The target is acyl carrier protein from Desulfovibrio.

Target sequence: MEKQQDVWPQVRAVIADIFDRDPAAIAPETRIMADLGGESVDLLEIAVRLNADFGIPVEENVVFLKDLRYLLAECRAEGRTPETALAEAYPHLTEERRRELAREAARPQAAPLLCAADIAAYVAAARSRTWRGSC

Starting binder sequence: MSRRERLAHLRELFRKLERELEEFFEEYRRAIRSGAPPRDEGYSEYFRRRSERFFRRFFSILERLLDMFFELLRE

Predicted structure:
């Protein structure tokens, strides 16, 4: 939570700039695809900007939740709980957010769920990783 | 990130950008085959707007990737 707040203004600014919006119009719950009309190339631009601005590698499948529905479908087919699979795939998200994703993505006509806070959570987690060169 | 890791990630980003370009042209070819927009005039305006948005993003990304590459060369 506090780590996410440290990066939020910068992540908000990146998103706002890419979508030509006032930063004040970007809330943590603003959805990149459903609310802003983001497409694949827009996600790539976000990834490139985050890599440049924060010096972190950006794993698109993780930061943008690209495998969410696939993981949930696997869990249903195998009778496993989605919470374990999502914790392994998206450790940067809170348990509460992962539960919300599992619940909402199960709906057959759910709009894309990726929001600005999800991206900020990834950046915060990536910055807290070890930067020691010899490991 | 180390220089080696930054170069590897940069190469990956260039590949992803190339894939985005391929997908854009495939979308264009598919739309032409299907005849989805009416008459050439409406079709031209539709793809002009799509193309302007896509290439604005594409060149913005490319410019940044090139900046990153030249920064690596200076190191």
């Amino acid at each position: 939570m506090e780590k996410q707040q440290d990066v939020w203004p910068q992540v908000r600014a990146v998103i706002a700039d890419i979508f030509d919006r006032d930063p004040a119009a970007i809330a943590p719950e603003t959805r990149i695809m459903a609310d802003l009309g983001g497409e694949s190339v827009d996600l790539l631009e976000i990834a490139v900007r985050l890599n440049a601005d924060f010096g972190i590698p950006v794993e698109e499948n993780v930061v943008f939740l690209k495998d969410l529905r696939y993981l949930l479908a696997e869990c249903r087919a195998e009778g496993r709980t989605p919470e374990t699979a999502l914790a392994e795939a998206y450790p940067h998200l809170t348990e509460e957010r992962r539960r919300e994703l599992a619940r909402e993505a199960a709906r057959p006509q759910a709009a894309p769920l990726l929001c600005a806070a999800d991206i900020a959570a990834y950046v915060a987690a990536a910055r807290s990783r070890t930067w020691r060169g010899s490991c | 990130m180390s220089r080696r890791e930054r170069l590897a990630h940069l190469r990956e980003l260039f590949r992803k950008l190339e894939r985005e370009l391929e997908e854009f042209f495939e979308e264009y070819r598919r739309a032409i085959r299907s005849g989805a927009p009416p008459r050439d005039e409406g079709y031209s305006e539709y793809f002009r707007r799509r193309s302007e948005r896509f290439f604005r993003r594409f060149f913005s990304i490319l410019e940044r990737l090139l900046d990153m590459f030249f920064e690596l060369l200076r190191e």

All structures and changes in binding described here were predicted by computer, and none was measured.

The first step, R64E, was expected to hurt badly. In the starting design, R64 on the binder's second helix lay against the target's V48 and R49. Glutamate might have seemed a better neighbor for R49, yet the variant could not be placed reliably on the target. Arginine's long side chain, or its positive charge near a largely acidic surface, may have mattered more than the local repulsion.

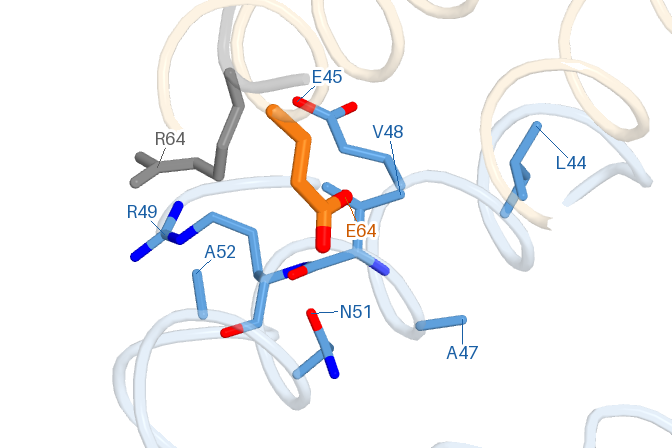
R64E overlaid on the earlier pose near target V48 and R49, with the old side chain gray, the new one orange and target residues blue. The close-ups each come from a single predicted structure, whose polar contacts are dashed; some don't hold up in repeat predictions, and the text doesn't count them.

L13S+R57K+L65A was expected to be a much weaker binder. The binder's L13 and L65 had both covered target V48, while R57 had touched V41, hydrogen-bonded to the I18 backbone and formed salt bridges with D42 and E45. No dependable complex emerged. Lysine kept the charge, so stripping nonpolar bulk from around V48 was the likelier cause, though the edits were not separated.

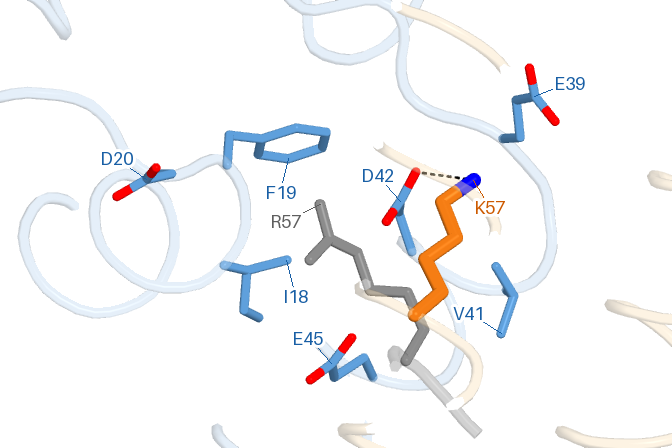
R57K with target I18, V41, D42 and E45.

E20I was predicted to be very harmful. E20, on the binder's first helix, had rested against target S40 and V41 and hydrogen-bonded to S40. Isoleucine offers nonpolar contact but cannot make that bond, and the binding mode became uncertain, suggesting that this spot needed a polar partner.

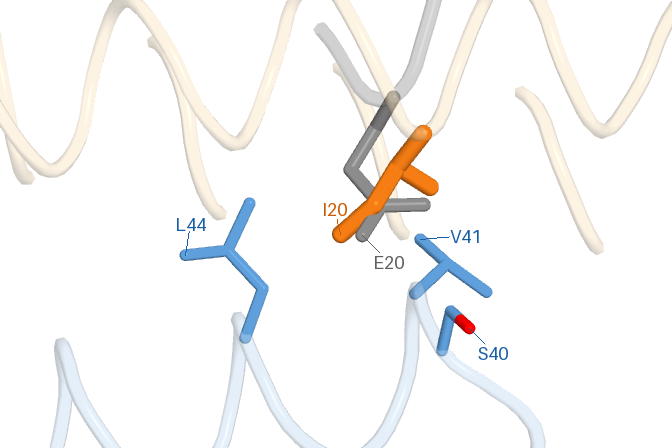
E20I beside target S40, V41 and L44.

The next step, H9Y+E20D+R57M, was also expected to hurt severely. Binder H9 had touched target N51 and P57 and bonded to the V58 backbone. Tyrosine put a larger ring there, aspartate shortened the reach toward target S40, and methionine removed the charge facing D42 and E45. With no trustworthy pose to inspect, the blame could not be divided.

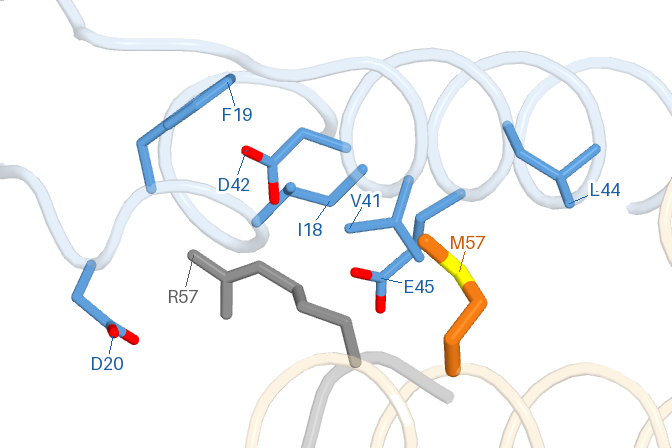
R57M overlaid on the earlier pose, near target I18, D42 and E45.

With I61F, the design was expected to be a far weaker binder. The binder's I61 had sat against target L44 and E45, in the middle of the interface. Phenylalanine is also hydrophobic, but the model found no convincing fit for this variant. The rigid ring was probably too large, or the wrong shape, for the space.

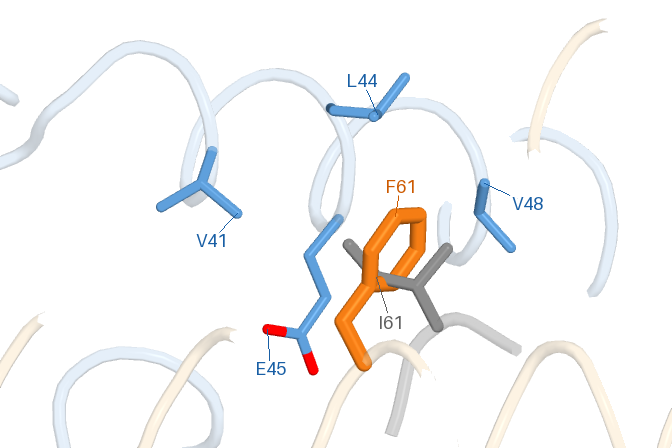
I61F among target V41, L44, E45 and V48.

R53L+F54L+R64Q was predicted to be highly harmful. Binder R53 had paired with target D42 and bonded to the G37 backbone, F54 had covered V41, and R64 had lain along V48 and R49. Together the edits removed positive charge and aromatic surface from the second helix, and any of these losses could explain why the complex became uncertain.

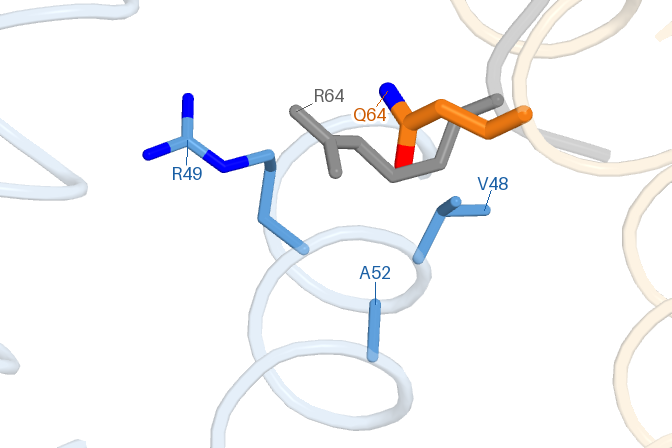
R64Q overlaid on the earlier pose, near target V48, R49 and A52.

A large loss also came with E20F+R53S+M68L, which was expected to hurt and gave no reliable pose. Binder M68 had only grazed target V48 and N51. The more plausible causes were phenylalanine's inability to hydrogen-bond to target S40, echoing E20I, and the loss of the salt bridge to D42.

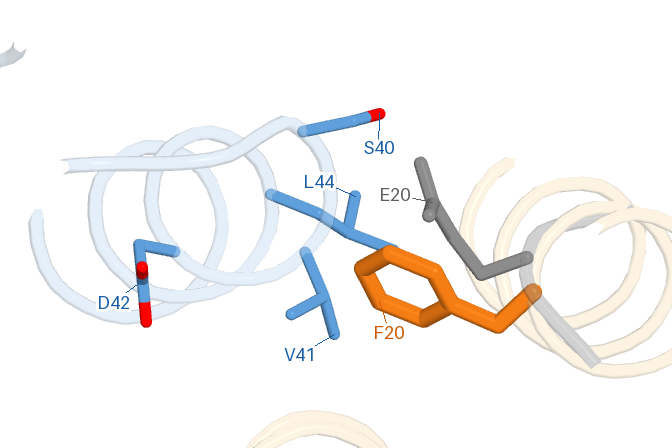
E20F overlaid on the earlier pose, near target S40 and V41.

R56E was expected to be a much weaker binder. The contacts did not explain this, since binder R56 had no persistent partner on the target, yet the variant lost its well-defined pose. One possibility is that a new negative charge was unwelcome near target D20 and the wider acidic patch.

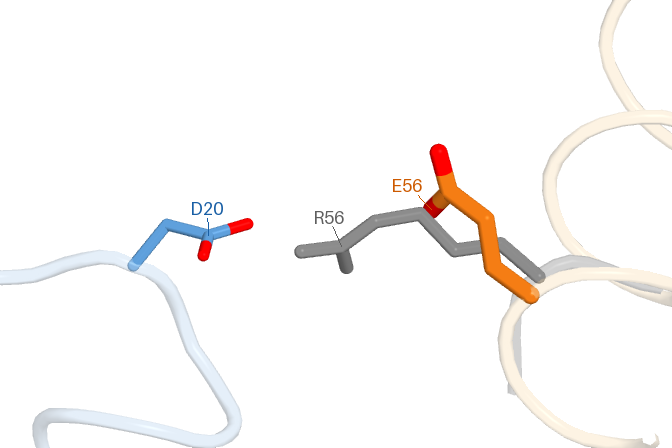
R56E overlaid on the earlier pose, with target D20.

M1Y was predicted to be harmless, with no clear benefit. In the binder's N-terminal loop, methionine had touched target P57. Tyrosine kept that contact, reached I56 and hydrogen-bonded to N51. Added contacts at a presumably mobile chain end seemed to count for little, and the starting design remained the current lead.

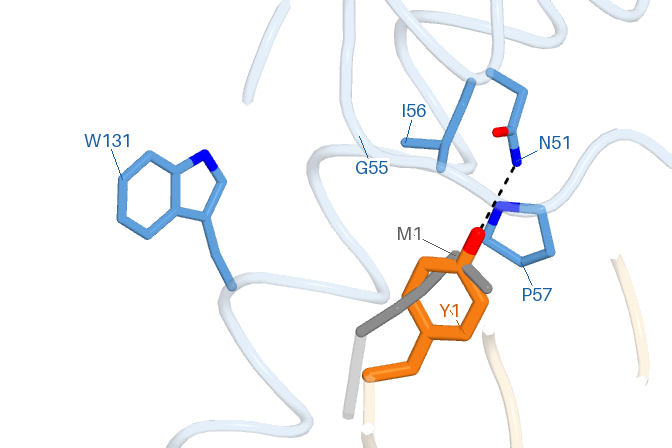
M1Y near target N51, I56 and P57.

E23Y+R53Q+R57Y was expected to hurt greatly. Binder E23 had made no lasting contact, but R53 and R57 had both paired with target D42, and R57 with E45 as well. Glutamine and tyrosine can donate hydrogen bonds but supply no positive charge, which may be why the variant had no credible placement.

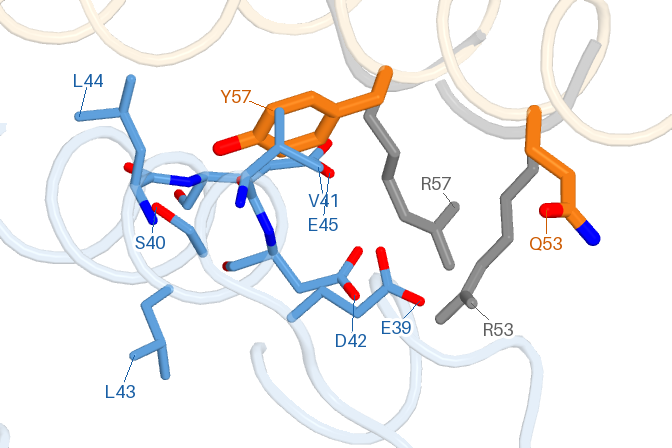
R57Y and R53Q overlaid on the earlier pose, near target E39, D42 and E45.

For E20H+R56V+R57I, the prediction was again a far weaker binder. The edits replaced the glutamate bonded to target S40 and took away the charge facing D42 and E45. They also put adjacent beta-branched residues, which helices tend to disfavor, into the second helix. No reliable complex was available to distinguish these explanations.

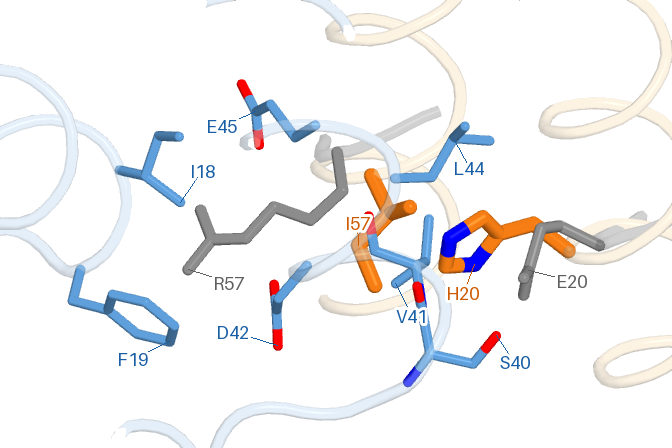
R57I and E20H overlaid on the earlier pose, near target S40, V41, D42 and E45.

L13F was expected to be a much stronger binder. Leucine at this first-helix position had touched only target V48, whereas phenylalanine spread across L44, A47, V48 and N51. The broad ring appeared to cover a mostly nonpolar patch of the target's helix that leucine had left partly open. Unlike position 61, this site seemed to have room for it. The variant became the current lead.

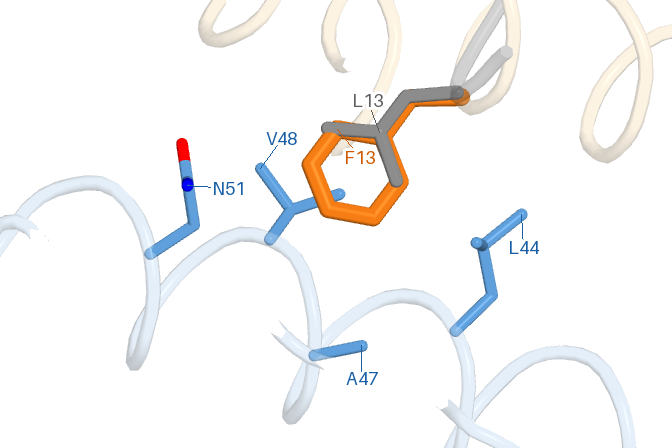
L13F against target L44, A47, V48 and N51.

Applied to that lead, F13S+R53H+R57Y was predicted to be very harmful. Serine gave up the newly gained aromatic packing. Histidine and tyrosine replaced arginines that, in the current lead, both paired with target D42, with binder R53 also reaching E39. Nonpolar and charged contacts were probably lost together, and the pose became uncertain.

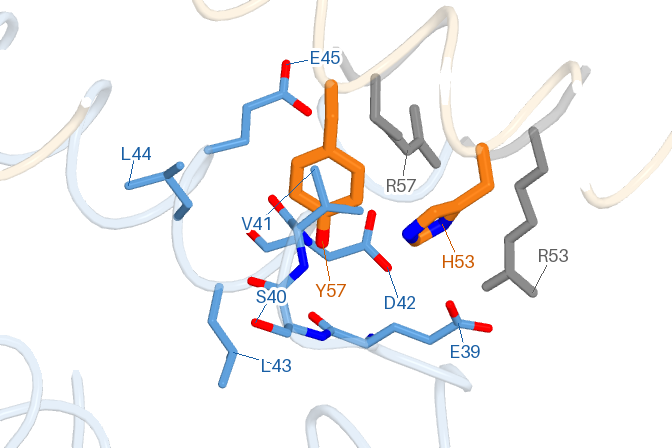
R57Y and R53H overlaid on the earlier pose, near target E39, D42 and E45.

H9M+K16R+R57K was expected to help. Binder M9 stayed against target P57 but lost histidine's packing and backbone bond with V58. R16 kept lysine's contact with target L44 and salt bridge to E60 and added a hydrogen bond to the S40 backbone, although it lay near the like-charged K66. K57 preserved the contacts with target I18, V41 and D42 and restored the salt bridge to E45, which the current lead lacked.

Elsewhere, binder M1 gained contact with target G55, F13 lost L44, and R53 lost its links to G37 and E39. The new polar contacts may have outweighed these losses, but no single edit could be credited. Lysine was evidently acceptable at binder position 57, which pointed further toward L13S or L65A as the trouble in the second step. All three edits were carried into the current lead.

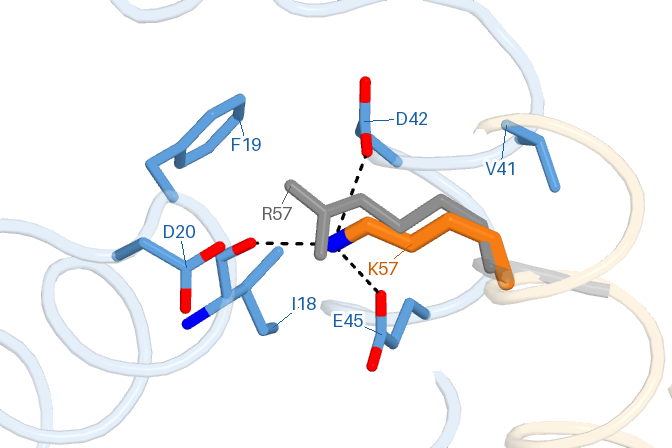
R57K with target I18, V41, D42 and E45.

E20V+F54H+M68L was expected to hurt badly. In the current lead, binder E20 hydrogen-bonded to both target S40 and the V41 backbone, which valine's side chain could not do. Histidine made the residue covering V41 smaller and more polar, while M68 had only brushed V48, N51 and A52. The model could not settle on a complex, in keeping with the other replacements of E20.

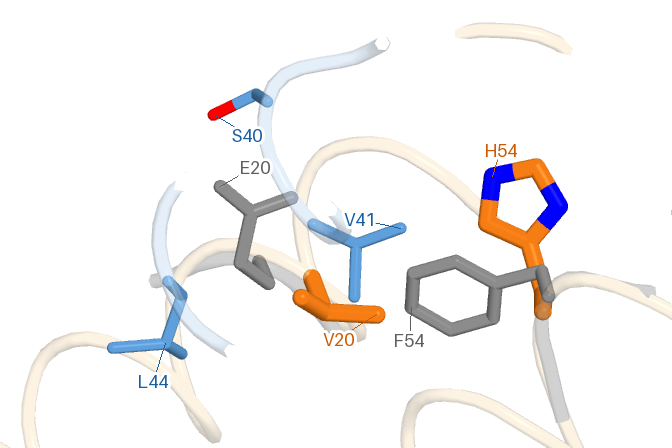
E20V and F54H overlaid on the earlier pose, near target S40, V41 and L44.

S60T was predicted to be harmless but no improvement. Binder S60, which had hydrogen-bonded to target E45 in the starting design, only skimmed it in the current lead. Threonine did the same, so its extra methyl group apparently found nothing useful to do. Serine stayed.

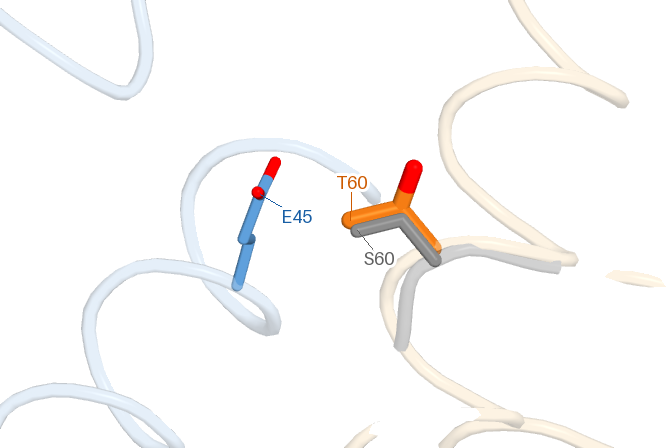
S60T beside target E45.

R48A was expected neither to help nor to hurt. Neither arginine nor alanine at this second-helix position made lasting contact with the target, so this charge, away from the interface, seemed dispensable. The edit was not kept.

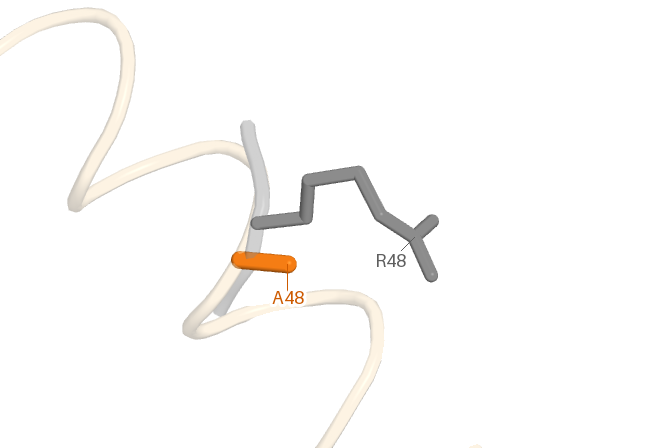
R48A, with no target residue close enough to be drawn.

The best design overall was the starting binder with H9M+L13F+K16R+R57K. It had a confidently modelled interface and was expected to be a much stronger binder than the start.

Final binder sequence: MSRRERLAMLREFFRRLERELEEFFEEYRRAIRSGAPPRDEGYSEYFRRRSERFFRKFFSILERLLDMFFELLRE

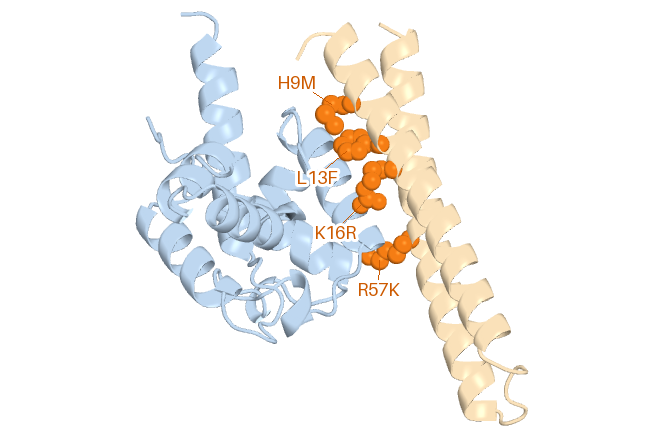
The whole final complex, with the target pale blue, the binder pale orange and side chains that differ from the start as orange spheres.

The predictions favored a binder that covered the target's nonpolar V41, L44, A47 and V48 while pairing with the polar groups around them. Phenylalanine at binder position 13 gave the clearest gain, and position 61 preferred isoleucine to that same ring. Binder F54 covered V41, L17 covered L44 and L65 covered V48, although none was tested alone.

Among polar positions, the predictions favored glutamate at binder position 20, hydrogen-bonded at target S40 and V41. They also favored positive side chains facing the target's acids: arginine or lysine at 57 for D42 and E45, R53 for D42, and arginine or lysine at 16 for E60. That evidence came from combined edits, and binder R50, paired with target E39, was never varied.

The changes to avoid were a hydrophobic residue at binder position 20, glutamate at 56 or 64, a bulky ring at 61, and combinations that shrank the side chains over target V48 or removed the charges facing D42. Binder positions 1, 48 and 60 tolerated the substitutions tried, with no predicted gain in binding.